A binder for this site on GTP cyclohydrolase from Falsibacillus faces a mixed surface: helices that set charged side chains among greasy ones, beside strands and loops that offer rings and bare backbone. It has to cover the nonpolar parts without stranding polar groups away from water.

Target sequence: MLIVDLDFKHPNQEMEQIHEQHLKFLKKYYENKTFMTSGPKLSANGGIIVAGNISRARLEEILKEDPYYQNGFMEFRIIEFSSTLVSSDIGVFFQEEIV

Starting design, a helical minibinder of 94 residues: MRRLTAAERRERERNRARAARLLEFVLRNVRRRSKGEIPEQAEALIRLMLAAVREGKFEDAEARYREAKEFLVENDPFLFIYLMQAWSLFKRSR

Here is the predicted structure of the unmutated complex.
Amino acid sequence: MLIVDLDFKHPNQEMEQIHEQHLKFLKKYYENKTFMTSGPKLSANGGIIVAGNISRARLEEILKEDPYYQNGFMEFRIIEFSSTLVSSDIGVFFQEEIV
Amino acid sequence: MRRLTAAERRERERNRARAARLLEFVLRNVRRRSKGEIPEQAEALIRLMLAAVREGKFEDAEARYREAKEFLVENDPFLFIYLMQAWSLFKRSR
Repeated sequence: MLIVDLDFKHPNQEMEQIHEQHLKFLKKYYENKTFMTSGPKLSANGGIIVAGNISRARLEEILKEDPYYQNGFMEFRIIEFSSTLVSSDIGVFFQEEIV
Repeated sequence: MRRLTAAERRERERNRARAARLLEFVLRNVRRRSKGEIPEQAEALIRLMLAAVREGKFEDAEARYREAKEFLVENDPFLFIYLMQAWSLFKRSR
């Protein structure tokens, strides 16, 4: 399992002009199920993405495709963990994380 | 307007609900980020935008978005990003 911790860097209204491109990026990786869920941090300074079925190195490459990253509006760090305890209702998401 | 599939109607309703939840998140954060009178003024505009989103009133929501955006871009550009994301979600719910 991979947790992406995102921080906005110097946000301004230029981000609105590239937001559609950002949404196309997100759609691609939700549709292929690389991204499982995402949302704002309660500190209101960025977001979290939960990703699976992917290596850390490949996820780093993917996150650099984000127009927000490419235009200098965000940075990220990746937290890896091995799932050892799982609720019975969500266990299918953890079965595919082999590497 | 063209006929929508059941799946398309569900996705649009999800987008409207997501927009409303994100505006609720923005409202909670406006008061915590003290900036004198500006948080109070922005809060009122965002509350009106949320009401318009809940009622599906696109023109009202757009007007409130433009007004709230002017305050947040100047005074809290981090909250502006979430406001903009909520507006984007609501536009896709139409």

All structures and effects on binding here are a prediction model's best guesses, and none has been measured.

The mutant R33W with V73F is a far poorer predicted binder than the start. Binder Arg33 grazes target Ser43, Ala44 and Asn45, while tryptophan grazes only Ala44. Binder Phe73 keeps valine's contact with target Gln13 and adds Asn12. Meanwhile binder Phe25 loses its packing on target Lys41 and Ala44, and binder Asn29 loses Ala44, suggesting that added bulk displaces helix 1.

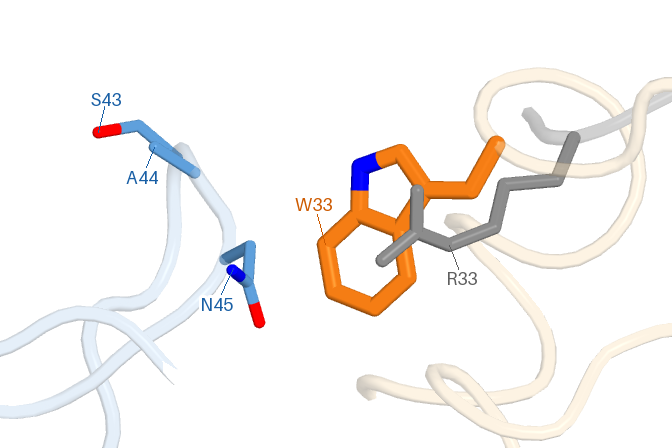
R33W beside target Ser43, Ala44 and Asn45, with the old side chain gray, the new one orange and target residues blue. Throughout, dashed lines are the polar contacts of just the one model drawn; the text goes by what most predictions agree on, which may be fewer bonds.

With F80W and R92M, predicted affinity is lower. Binder Phe80 lies against target Asn12 and Gln13, and tryptophan extends to Met15 and Glu16. Binder residue 92 only brushes target Leu23 either way. The wider contact does not explain the loss.

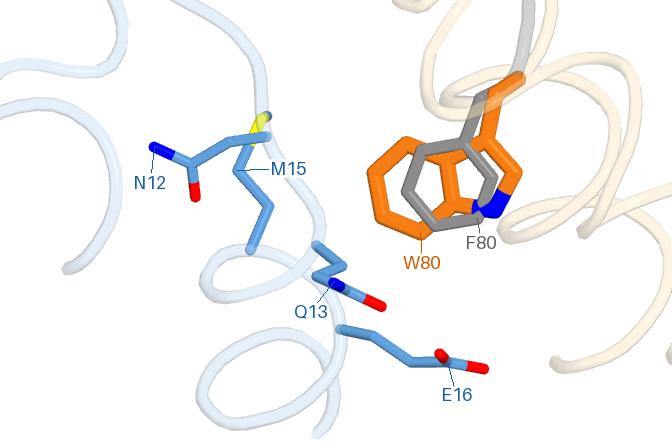
F80W with target Asn12, Gln13, Met15 and Glu16.

Y82T with R92T is predicted to be harmful. Binder Tyr82 rests on target Phe8, Pro40 and Ala44 and hydrogen-bonds to the Gly46 backbone, whereas threonine scarcely reaches Pro40. Binder Thr92 also gives up a faint contact with target Leu23. Losing the ring and its well-placed hydroxyl seems the likelier cost, though neither change is isolated.

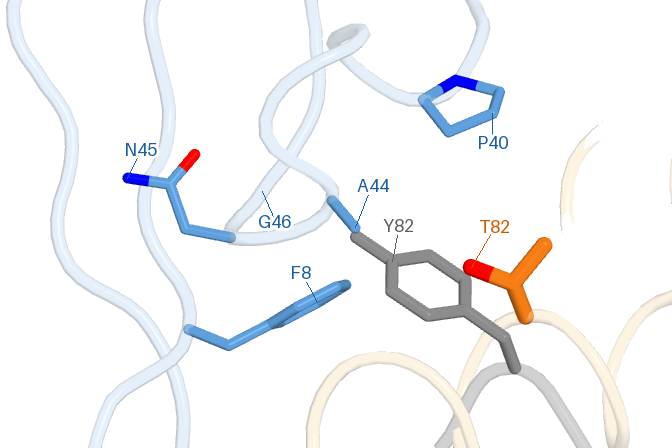
Y82T with target Phe8, Pro40, Ala44 and Gly46.

I81A with R94Q leaves predicted affinity about the same. Binder Ala81 keeps isoleucine's contacts with target Phe8 and Met15 but loses Pro11; binder residue 94 has no steady partner. Binder Phe25 loses much of its packing, perhaps offset by new hydrogen bonds from binder Tyr82 to the target backbone at Lys41 and Ala44.

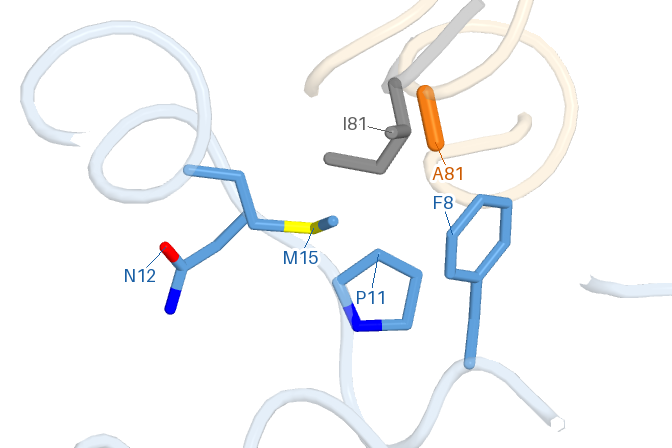
I81A with target Phe8, Pro11 and Met15.

P77A with R92P is a poorer predicted binder, so the start remains the running best. Binder residue 77 still meets target Pro11, and residue 92 loses only its light touch on target Leu23. Proline cannot donate a backbone hydrogen bond and may fray the end of helix 4.

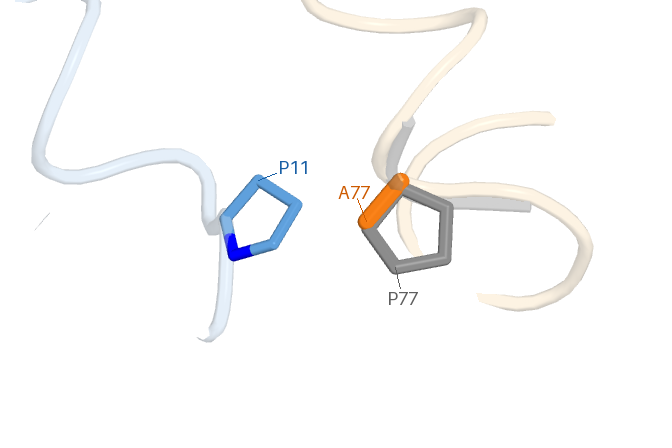
P77A beside target Pro11.

I81V with M84G gives higher predicted affinity and becomes the running best. Binder Val81 retains target Phe8, Pro11 and Met15. Binder Met84 lies on target Glu16 and His19, whereas glycine just skims His19. Elsewhere, binder Gln85 gains a hydrogen bond to target Tyr68, and binder Lys69 and Leu89 settle against target Glu16 and Leu23 respectively, although binder Asn29 loosens from target Ala44. Less bulk may let helix 4 seat more closely.

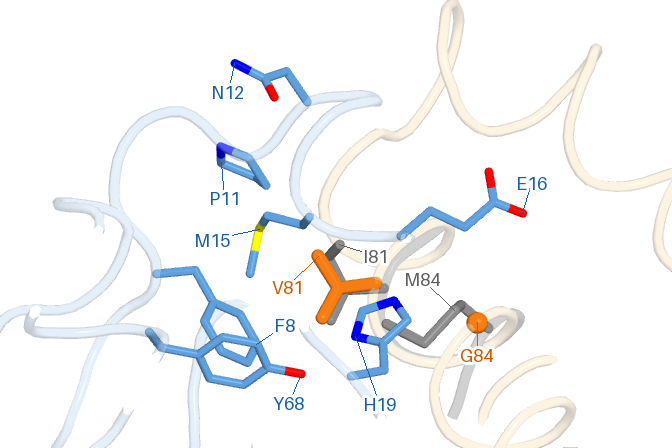
I81V and M84G with target Phe8, Pro11, Met15, Glu16, His19 and Tyr68.

On this background, S88R with L89K is predicted to be very harmful. Beforehand, binder Ser88 lightly touches target His19, Glu20 and Leu23, and binder Leu89 leans on that same leucine. The mutant cannot be placed reliably, so its contacts are unknown. Long cationic side chains may crowd the helix and spoil a nonpolar contact.

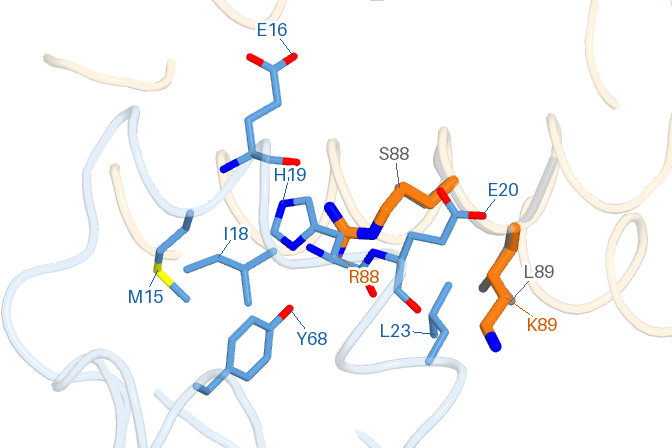
S88R and L89K laid onto the earlier design's pose, near target His19, Glu20 and Leu23.

Predicted affinity is lower for Y65K with F80S. Binder residue 65 trades a hydrogen bond and packing with target Glu16 for a salt bridge. Binder Ser80 abandons target Asn12 and Gln13 and only grazes Glu16. The new charge pair plausibly cannot repay the lost aromatic surfaces.

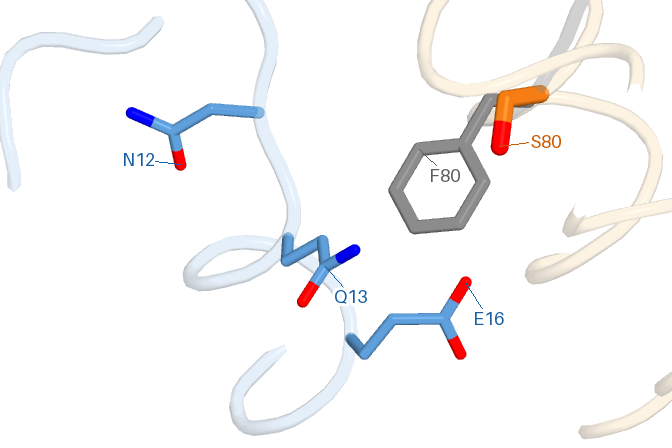
F80S with target Asn12, Gln13 and Glu16.

F80Y with V81M is also a poorer predicted binder. Binder Tyr80 keeps the old ring's contacts and hydrogen-bonds to target Glu16, but binder Tyr65 loses its hold on that glutamate, suggesting that the tyrosines compete. Binder Met81 keeps target Phe8 and Met15 and loses Pro11.

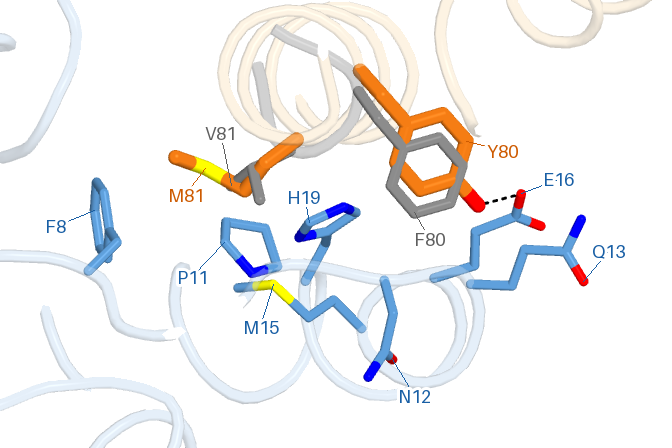
F80Y and V81M with target Phe8, Pro11, Asn12, Gln13, Met15 and Glu16.

N15D with R92M is predicted to be helpful, and both changes join the running best. Binder Asn15 has no steady partner, but aspartate forms a salt bridge with target Lys27. Binder Arg92 by now lies on target Leu23 and Lys24, its positive charge close to Lys24 and Lys27; neutral methionine packs against all of these and Glu20. Both changes plausibly suit the lysines. R92M appeared earlier in a poorer mutant, so its value may depend on the accompanying change or on how helix 4 sits.

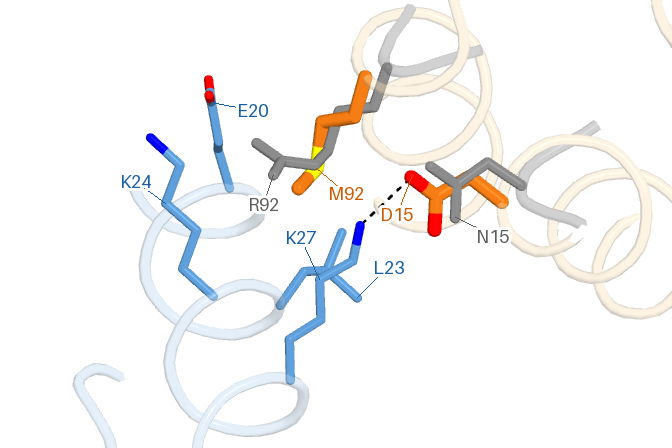
R92M and N15D with target Glu20, Leu23, Lys24 and Lys27.

R10A with R21Q is predicted to be harmless, but is not kept. Neither binder position has a lasting target contact before or after, so removing positive charge here apparently matters little.

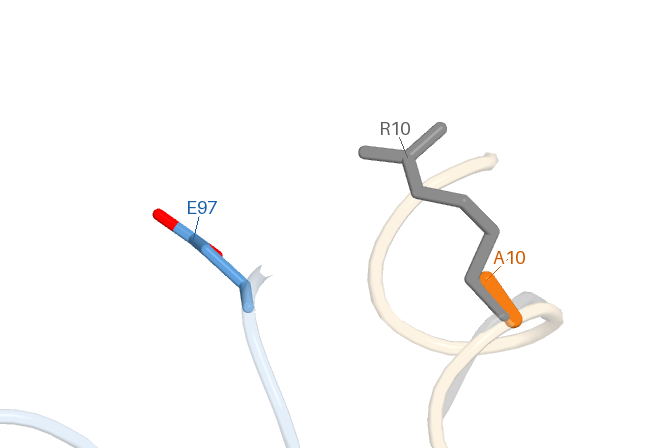
R10A with target Glu97.

For A17T with S88T, predicted affinity is essentially unchanged. Binder residue 17 stays off the interface, while Thr88 firms up serine's light contacts with target His19, Glu20 and Leu23. Binder Arg32 gains a hydrogen bond to the target Leu42 backbone, and binder Met92 loses target Glu20. There seems to be room for a methyl group, but the running best stands.

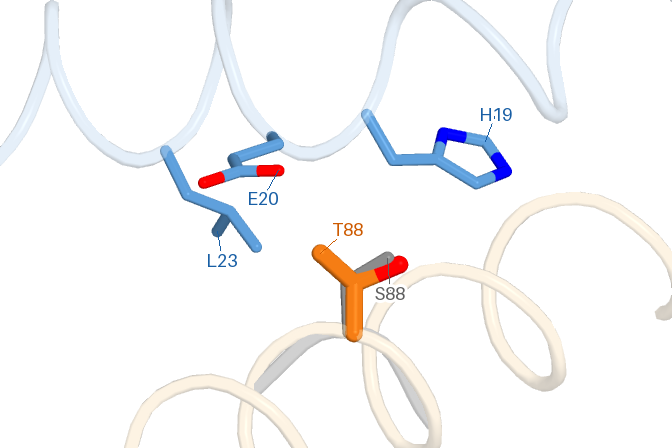
S88T with target His19, Glu20 and Leu23.

R10I with R32I is a comparable predicted binder and is set aside. Binder residue 10 remains without a partner, and Ile32 loses only arginine's glancing contact with target Leu42.

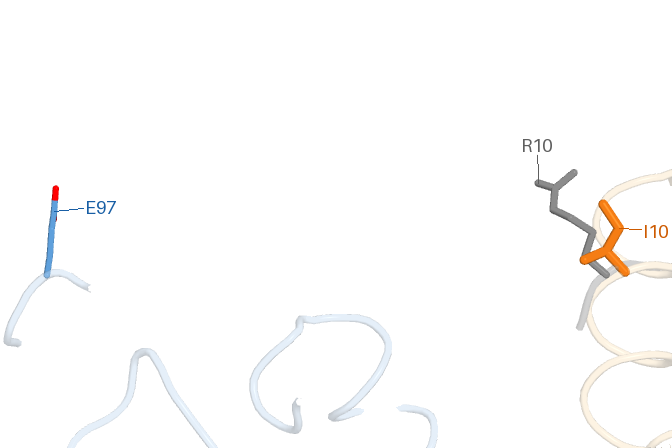
R10I with target Glu97.

M1H with N29V makes little difference to predicted affinity. Binder residue 1 stays unengaged. Binder Asn29 skims target Leu42, Ser43 and Ala44, whereas valine sits on Ala44, and binder Arg28 picks up target Leu42. Extra packing on this loop seems to add little, and neither change is kept.

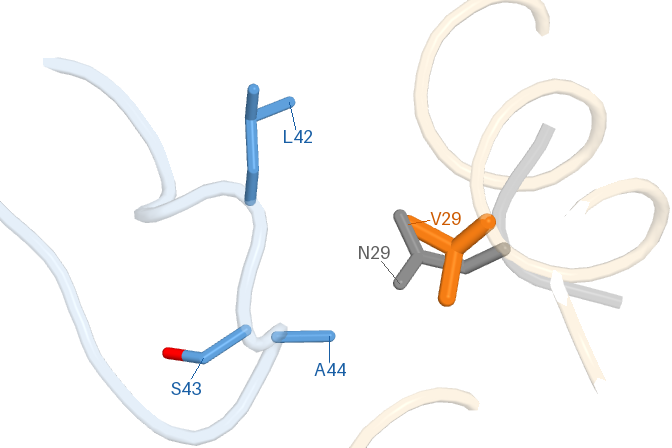
N29V with target Leu42, Ser43 and Ala44.

L22Y with M92W is predicted to be harmful. Binder residue 22 meets target Pro40 either way. Binder Trp92 keeps target Glu20, Leu23 and Lys24 but loses Lys27, which also loses its salt bridge to binder Asp15. Either larger ring could be disturbing the arrangement around that lysine.

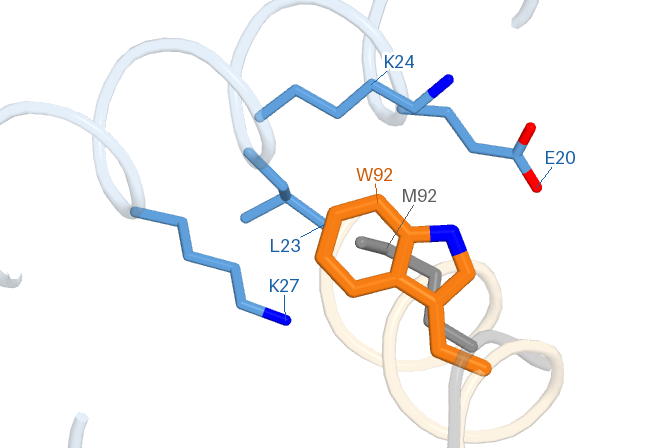
M92W with target Glu20, Leu23, Lys24 and Lys27.

R21K with F25W is predicted to be harmless, and the running best is unchanged. Binder Trp25 keeps target Pro40 and Ala44 but drops Lys41 and Leu42, while binder Phe78 gains target Ala44, perhaps in compensation. Binder residue 21 still has no partner.

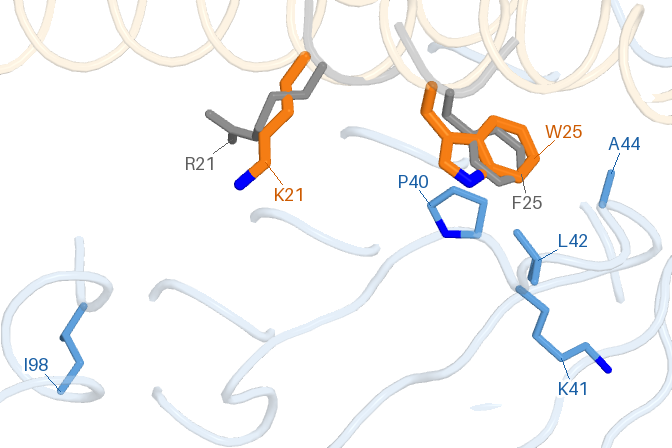
F25W and R21K with target Pro40, Lys41, Leu42 and Ala44.

With R21V and F78K, predicted affinity stays about level, and neither is carried forward. Binder Val21 is off the interface. Binder Lys78 keeps target Phe8 and Asn45 and exchanges Pro11 for Ala44; binder Leu79 also gains target Ala44, and binder Val81 loses target Pro11. Lysine's hydrocarbon stem may stand in for the ring.

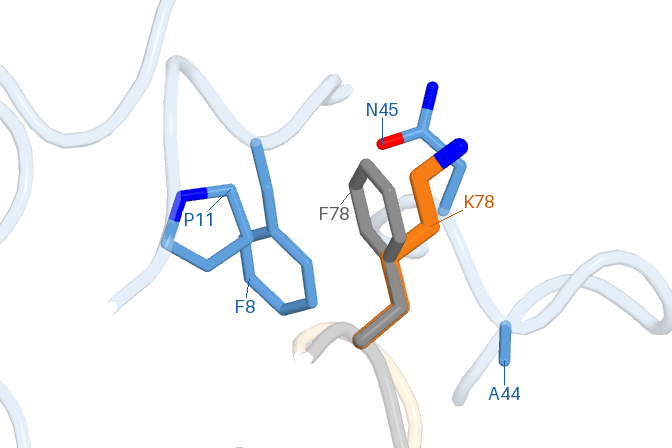
F78K with target Phe8, Pro11, Ala44 and Asn45.

The overall best carries N15D, I81V, M84G and R92M. It is a far better predicted binder than the start, with a confidently modelled interface.

Final sequence: MRRLTAAERRERERDRARAARLLEFVLRNVRRRSKGEIPEQAEALIRLMLAAVREGKFEDAEARYREAKEFLVENDPFLFVYLGQAWSLFKMSR

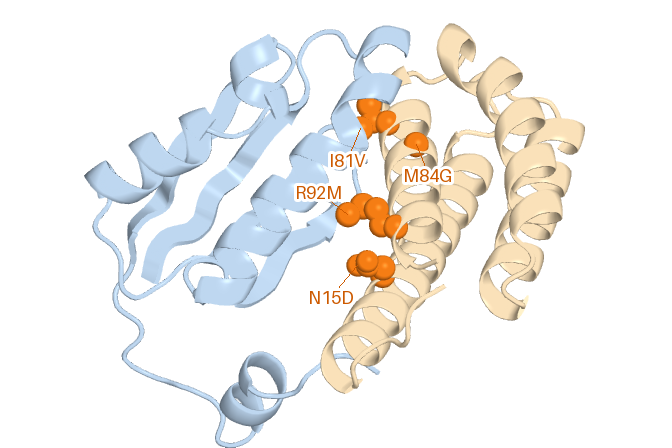
The final complex, with the target pale blue, the binder pale orange and side chains that differ from the start as orange spheres.

The predictions favor a binder whose helix 4 carries most of the interface, although paired changes leave individual contributions uncertain. Binder Tyr82 covers target Phe8 and Pro40 and bonds to the Gly46 backbone, while binder Phe80 covers target Asn12 and Gln13. Small side chains suit binder positions 81, 84 and 88, with polar Gln85 reaching target Tyr68 and nonpolar Leu89 on target Leu23. Binder Tyr65 and Lys69 serve target Glu16, and binder Leu22 and Phe25 cover target Pro40. Near target Lys24 and Lys27, the favored binder pairing is an acid at 15 and a flexible, neutral side chain at 92. Binder positions 10, 21, 25, 29 and 78 tolerate the substitutions tried. The predictions argue against mutants that replace binder Phe80 or Tyr82, put proline at 92, place long cations at 88 and 89, or add large rings at 33 and 73 or at 22 and 92.